Student: HssR, the heme response regulator of Acetivibrio thermocellus, has a phenylalanine on a helix with several side chains of our 77-residue minibinder gathered around it.

The target sequence is MARLRAISRRKGEVINDNLLSYGDINLNISNYDLSCKDAAVTLTQKEFEILNYFMQRPRNIVSKDDLITKLWGFDSDVEYNNIEVYISFIRKKLTFINSSVKITTIRRAGYKLEE

The binder starts as QRRRVTTFEFRDKDGKPAALLLMQRLPDGRVQKVVETVDDKKKTAIVPDMSEAEKLAIADALAKSLGLPPAKFEPPQ

Predicted starting complex, target first:
């Protein structure tokens, strides 16, 4: 869903297959730059992996178990403790670049990327 | 044109993220500096423009004041 806009500009234009968009943010998958029209910030590898996962399924609830299984592998108890902190840092970076996109906590279920 | 945000991420000795330092240049040339910890304490300051070496020195001083190892920077591959 977040990538459909890039396909429509192929002829006569520079094709940007490295840019993922949702709402007012763009995520460059080659260099991990997260931007909106006012600012840009670079994500760490883990922050990138988490936000990229959300941006491929916007408005869907993503559980902590889903994130751990997809991004760290099965049964990583240490990563359970870290996910809330990674989410917190992603939230701070989104706010700092003045994005209206947010990660919302859904009690007992997980997180959701939305506007 | 688009403002660029410099970030430093601080991790505790177990490798868990502990704090985030963000710095950006404002249109008037000054720098907005924001420190956020994992307990949501946030401190914001506006300071004169600075070099990249000065930014690193601020990050190192912040690590010491928080009792944390020096900041990690993980650029994209």
């Amino acid at each position: 869903m977040a990538r459909l806009r890039a396909i429509s500009r192929r002829k006569g234009e520079v094709i940007n297959d490295n840019l993922l968009s949702y709402g007012d943010i763009n995520l460059n998958i080659s260099n991990y730059d997260l931007s909106c029209k006012d600012a840009a910030v670079t994500l760490t590898q883990k922050e990138f992996e988490i936000l990229n996962y959300f941006m491929q399924r916007p408005r869907n609830i993503v559980s902590k178990d889903d994130l751990i299984t997809k991004l760290w592998g099965f049964d990583s108890d240490v990563e359970y403790n870290n996910i809330e902190v990674y989410i917190s840092f992603i939230r701070k970076k989104l706010t700092f670049i003045n994005s209206s996109v947010k990660i919302t906590t859904i009690r007992r279920a997980g997180y959701k990327l939305e506007e | 044109q688009r403002r660029r945000v410099t970030t430093f991420e601080f991790r505790d000795k177990d490798g868990k993220p502990a704090a985030l330092l963000l710095m950006q240049r404002l249109p008037d040339g000054r720098v907005q500096k924001v420190v956020e910890t994992v307990d949501d304490k946030k401190k914001t300051a506006i300071v004169p423009d600075m070099s990249e070496a000065e930014k690193l020195a601020i990050a190192d001083a912040l690590a010491k004041s928080l009792g944390l190892p020096p900041a990690k920077f993980e650029p994209p591959q």

What surrounds that ring?

Tutor: That is the target's Phe96. Its helix, which also carries Phe89 and Lys92, faces the binder's sheet, while the binder's N-terminal loop pairs with the target strand around Ala40. All structures and outcomes here are model predictions, untested by experiment.

Student: Take binder valine 34 to alanine. This strand residue rests against the target's Phe96.

Tutor: The substitution is predicted to stabilize the complex, so this mutant becomes the baseline. Alanine still touches the ring, and binder Gln24 gains a hydrogen bond to the Phe96 backbone, though a few contacts elsewhere are lost. A smaller side chain may let the sheet settle closer.

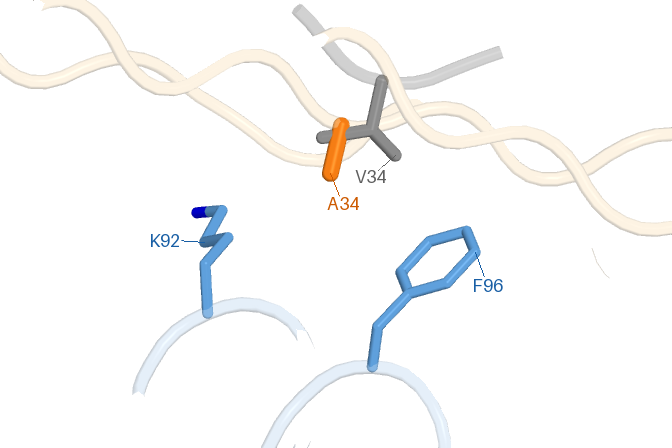
Valine 34 to alanine near target Lys92 and Phe96, with the old side chain gray, the new one orange and target residues blue. These views use one predicted model apiece and draw its polar contacts as dashes; the discussion ignores those that don't recur across predictions.

Student: What about threonine 7 to serine with glutamate 9 to threonine? The first grazes the target's Val41, Thr42 and Lys93, and the second lies near its Glu47.

Tutor: The pair ranks better and is carried forward. Binder Ser7 keeps the same faint contacts, and Thr9 brushes the target's Thr44. Relief of repulsion between the glutamates is plausible, but neither substitution is tried alone.

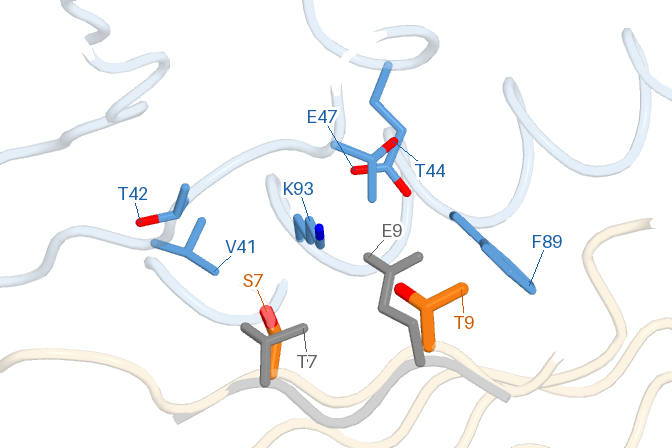
Threonine 7 to serine and glutamate 9 to threonine, with target Val41, Thr42, Thr44, Glu47 and Lys93.

Student: Binder glutamine 32 also leans on the target's Phe96. Suppose it goes to lysine.

Tutor: The ranking is about level, and the baseline stays. Lysine covers the ring too, presumably with its long hydrocarbon stem, although binder Gln24 loses its hydrogen bond.

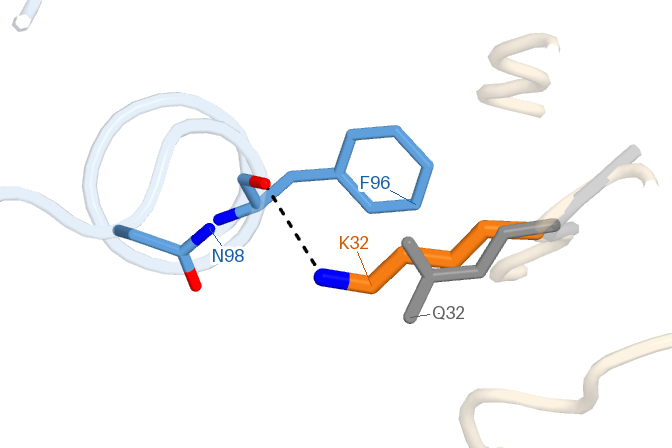
Glutamine 32 to lysine, with target Phe96 and Asn98.

Student: Now arginine 4 to threonine, lysine 16 to proline and methionine 23 to glycine. On the target, the arginine forms a salt bridge with Asp33 and a hydrogen bond with Thr42, the lysine meets Asn82, and the methionine hardly reaches Phe96.

Tutor: This mutant ranks far worse, with no reliable binding arrangement to inspect. Losing the salt bridge, constraining a loop or loosening a strand with glycine could each contribute.

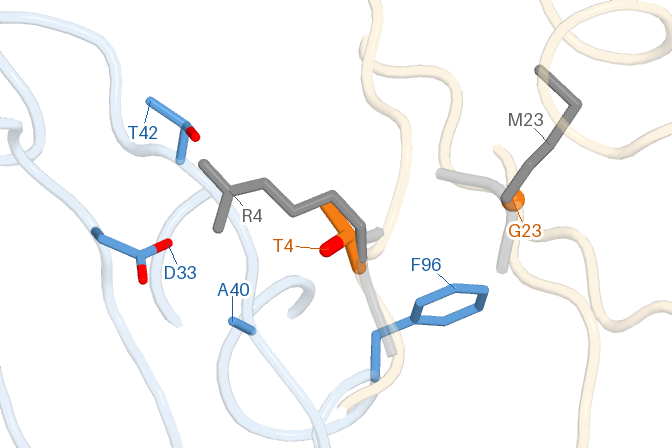
Arginine 4 to threonine and methionine 23 to glycine, with target Asp33, Ala40, Thr42 and Phe96.

Student: Back beside the target's Phe96, how does glutamine 32 to proline fare?

Tutor: It is predicted to destabilize the complex. Proline scarcely reaches the ring and lacks the amide hydrogen used in strand pairing, so both packing and the sheet may suffer.

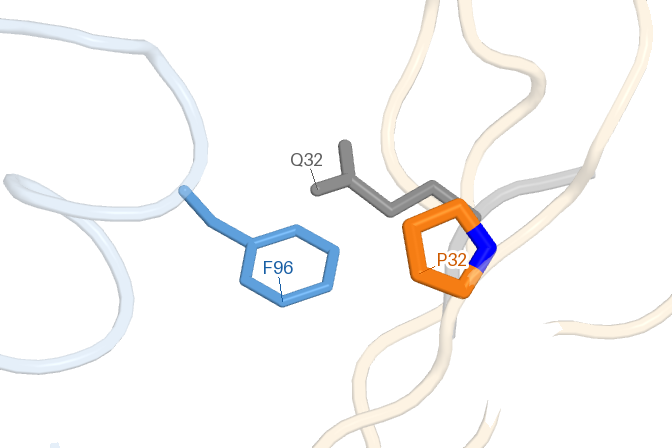
Glutamine 32 to proline, with target Phe96.

Student: And arginine 3 to proline? Its backbone hydrogen-bonds to the backbones of the target's Asp38 and Ala40.

Tutor: That ranks worse. The Ala40 bond survives, but the Asp38 bond goes, probably because proline has no backbone hydrogen to donate.

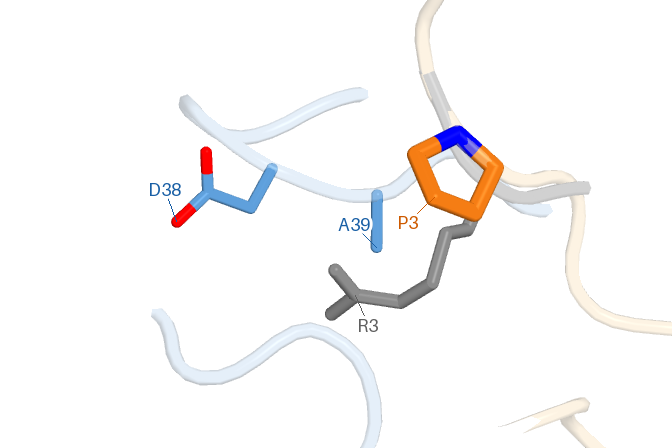
Arginine 3 to proline, with target Asp38 and Ala39.

Student: Consider proline 17 to leucine with glutamate 36 to serine. The proline lies against the target's Val85, Tyr86 and Phe89. The glutamate hydrogen-bonds to its Ser88 and touches Phe89 and Lys92.

Tutor: Together they are predicted to destabilize the complex. Leucine keeps proline's partners, while serine retains only Lys92. Serine's short reach may be responsible, but so may a more flexible loop.

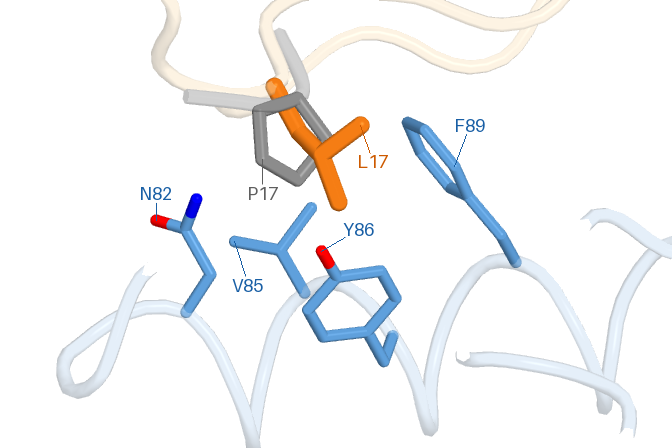
Proline 17 to leucine, with target Asn82, Val85, Tyr86 and Phe89.

Student: What happens with arginine 2 to histidine? The arginine hydrogen-bonds to the target's Ser35 and lies along Lys37, Asp38 and Ala39.

Tutor: The rank hardly moves, so the substitution is not kept. Histidine covers much the same stretch and bonds to the target's Lys37 backbone instead, while binder Arg3 gains a salt bridge to Asp38. These exchanges may even out.

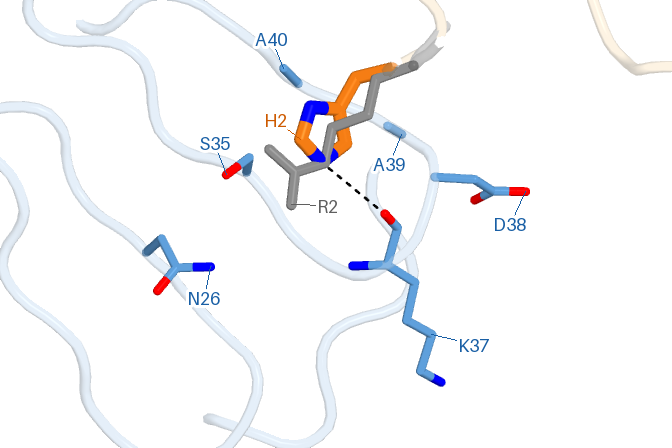
Arginine 2 to histidine, with target Ser35, Lys37, Asp38, Ala39 and Ala40.

Student: Suppose we combine arginine 3 to proline, at the backbone pairing, with glutamine 32 to proline, at the target's Phe96.

Tutor: The combination ranks far worse. The backbone bond to the target's Asp38 disappears and contact with Phe96 fades. Each proline costs something alone, and the penalties appear to accumulate.

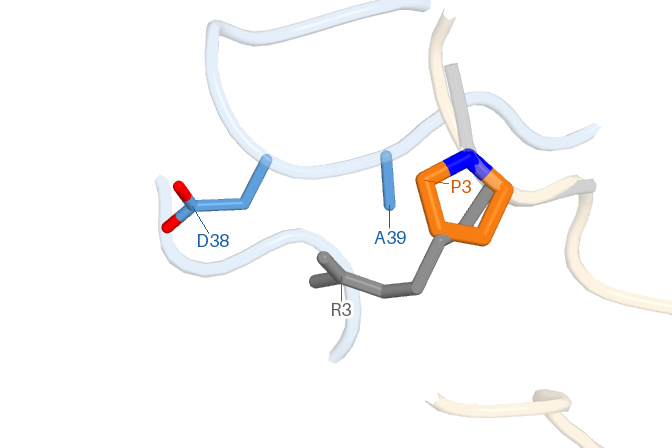
Arginine 3 to proline, with target Asp38 and Ala39.

Student: Binder alanine 18 only skims the target's Phe89. What if it changes to phenylalanine?

Tutor: Predicted stability is essentially unchanged. The larger side chain makes just as little contact, so it probably points away from the interface.

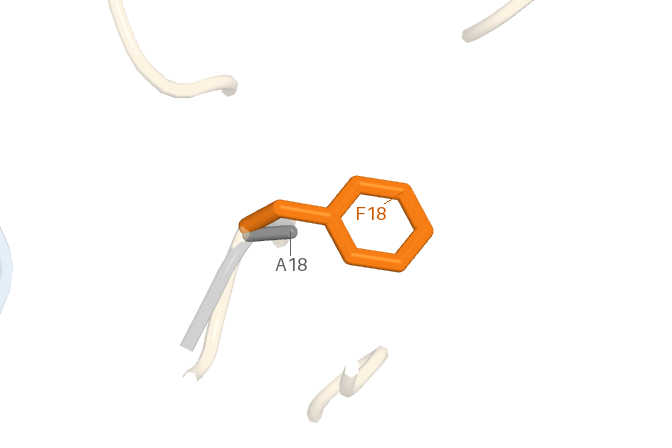
Alanine 18 to phenylalanine, with no target residue near enough to draw.

Student: How about lysine 42 to glycine with alanine 63 to valine? The lysine has marginal contact with the target's Lys92, and the alanine, in the binder's helix, has no steady partner on the target.

Tutor: This ranks about even with the baseline, which stays. Neither new residue holds a target contact, so there seems little to gain or lose.

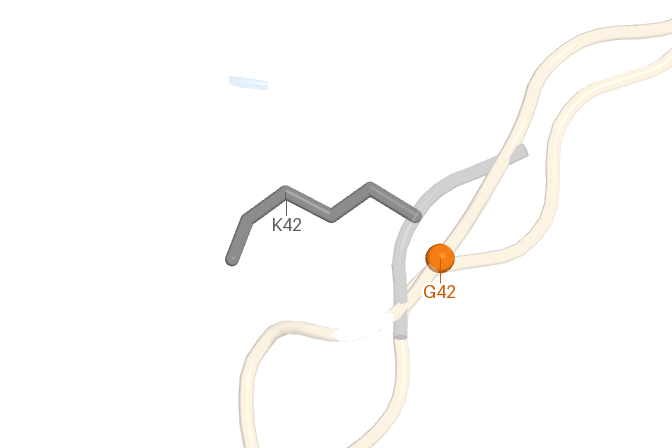
Lysine 42 to glycine, with the old binder laid onto the new pose and no target residue near enough to draw.

Student: Then arginine 2 to proline, where the arginine bonds to the target's Ser35 and touches Lys37 through Ala39?

Tutor: Its rank is much the same. Proline gives up the hydrogen bond but sits against the target's Asp38, Ala39 and Ala40. Unlike its neighbor, this position makes no backbone pairing, which may explain the tolerance.

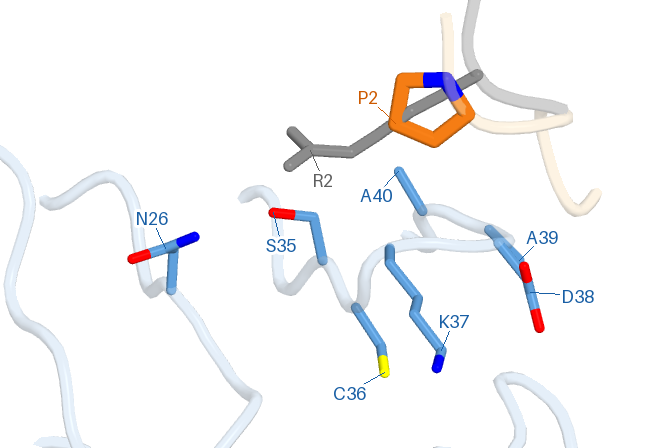
Arginine 2 to proline, with target Ser35, Lys37, Asp38, Ala39 and Ala40.

Student: What of alanine 34 to threonine, against the target's Phe96?

Tutor: It is predicted to destabilize the complex severely. Threonine still touches the ring, but binder Leu20 loses the target's Lys92, binder Glu36 loses Phe89, and binder Gln24 loses its hydrogen bond. Threonine branches like valine, so it may prop the surfaces apart while also placing a hydroxyl in a greasy spot.

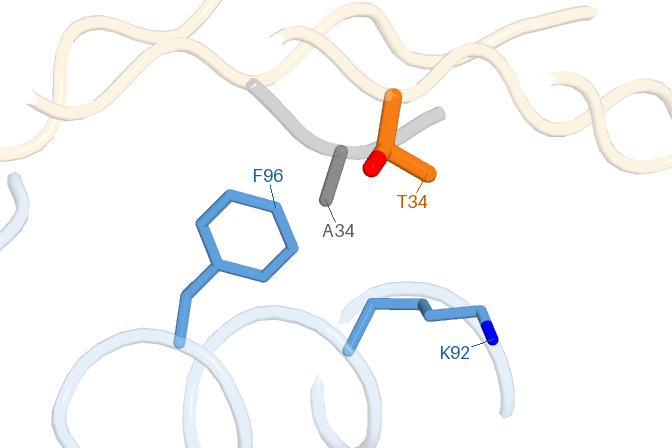
Alanine 34 to threonine, with target Lys92 and Phe96.

Student: Take glutamine 1 to histidine, glutamine 24 to arginine and lysine 33 to arginine. The first has no steady contact, the second touches the target's Phe96 and bonds to its backbone, and the third only grazes that residue.

Tutor: This mutant ranks better and becomes the baseline. Binder Arg24 keeps both Phe96 interactions and adds a hydrogen bond to the target's Asn98. Binder His1 brushes the target's Asp38, which now forms a salt bridge with binder Arg3. Binder Arg33 has no steady contact, and binder Arg2 loses some packing. The longer reach at 24 may help, but its share cannot be separated.

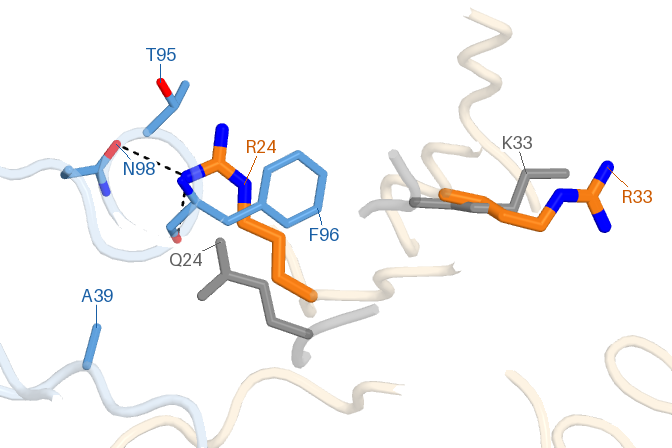
Glutamine 24 to arginine and lysine 33 to arginine, with target Ala39, Thr95, Phe96 and Asn98.

Student: Binder lysine 16 rests on the target's Asn82. What does changing it to asparagine do?

Tutor: It ranks far worse, and no dependable pose emerges. Losing one modest contact does not readily explain so large a drop.

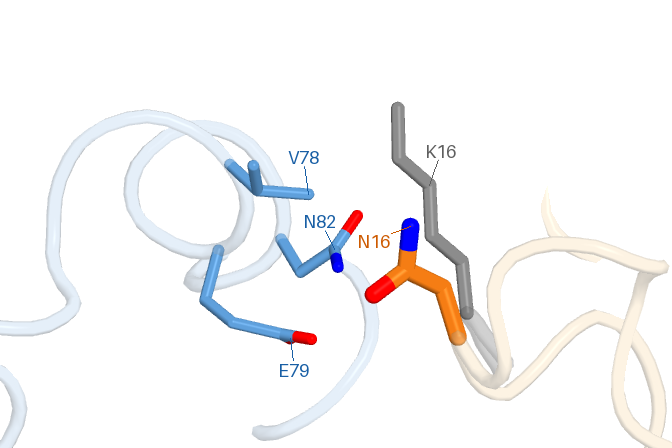
Lysine 16 to asparagine, laid onto the earlier design's pose, with target Val78, Glu79 and Asn82.

Student: And arginine 2 to proline, lysine 16 to asparagine and glutamine 32 to proline together? The arginine now only skims the target's Ser35, Asp38 and Ala40, and the others touch its Asn82 and Phe96.

Tutor: Again the rank is far worse and the placement uncertain. The asparagine alone gives that result, so we cannot tell what the prolines add.

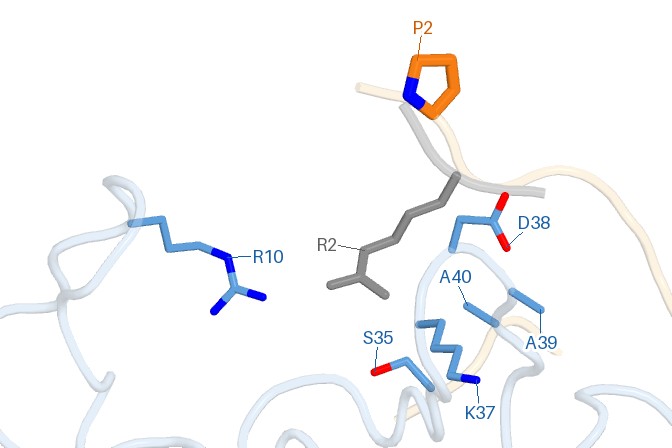
Arginine 2 to proline, laid onto the earlier design's pose, with target Ser35, Lys37, Asp38, Ala39 and Ala40.

Student: What about glutamate 36 to isoleucine? The glutamate bonds to the target's Ser88 and touches Phe89.

Tutor: A large destabilization of the complex is predicted. Isoleucine contacts the target's Phe89 and Lys92 but cannot bond to Ser88. The salt bridge from binder Arg3 and the Asn98 bond from binder Arg24 also vanish. A long polar side chain seems to suit this spot, as the serine mutant also suggests.

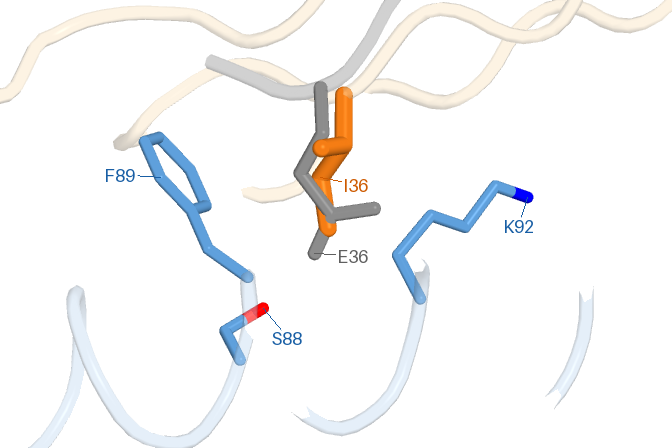
Glutamate 36 to isoleucine, with target Ser88, Phe89 and Lys92.

Student: Combine arginine 3 to proline, lysine 16 to asparagine and glutamate 36 to isoleucine. The old residues engage the target's Asp38 and Ala40, its Asn82, and its Ser88 and Phe89, respectively.

Tutor: It ranks worse, though less drastically than the asparagine or isoleucine alone. The bonds to the target's Asp38, Ser88 and Asn98 are lost, yet binder Asn16 now hydrogen-bonds to Asn82. So asparagine can fit there, and these effects do not simply add.

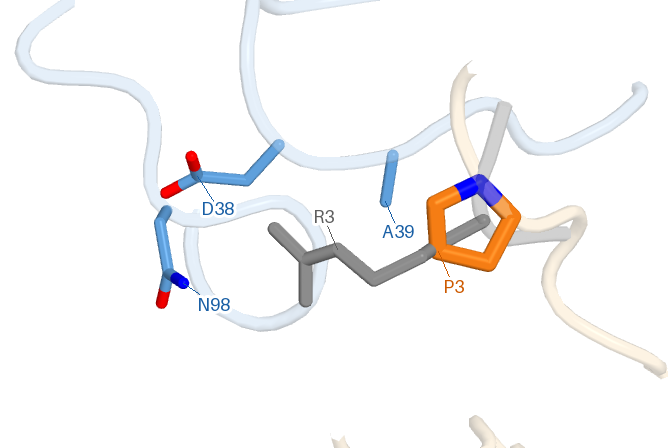
Arginine 3 to proline, with target Asp38, Ala39 and Asn98.

Student: Which design comes out on top?

Tutor: The one carrying binder His1, Ser7, Thr9, Arg24, Arg33 and Ala34. It ranks far better than the start, with a confidently predicted interface.

Its sequence is HRRRVTSFTFRDKDGKPAALLLMRRLPDGRVQRAVETVDDKKKTAIVPDMSEAEKLAIADALAKSLGLPPAKFEPPQ

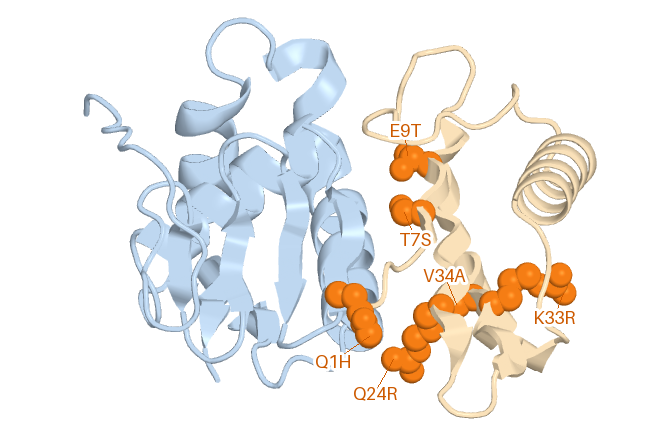
The final complex, with the target pale blue, the binder pale orange and side chains that differ from the start as orange spheres.

Student: So what does this target want from a binder?

Tutor: The predictions favor a close cover over the target's Phe96: a small alanine at binder position 34, a long side chain such as glutamine or lysine at 32, and arginine at 24 reaching the target's Asn98, though that arginine is never tested alone. Binder Val5, Leu20 and Leu22, never varied, supply hydrophobic packing on the same helix.

They also favor backbone pairing from binder positions 3 and 5 to the target's Asp38 and Ala40, glutamate at 36 for the target's Ser88, and lysine at 16 beside its Asn82. Less certain are binder Arg4 facing the target's Asp33 and a neutral residue at 9 near its Glu47. Binder positions 2, 18, 42 and 63 tolerate the substitutions tried. The predictions argue against proline at 3 or 32, branched side chains at 34, asparagine at 16 and isoleucine at 36.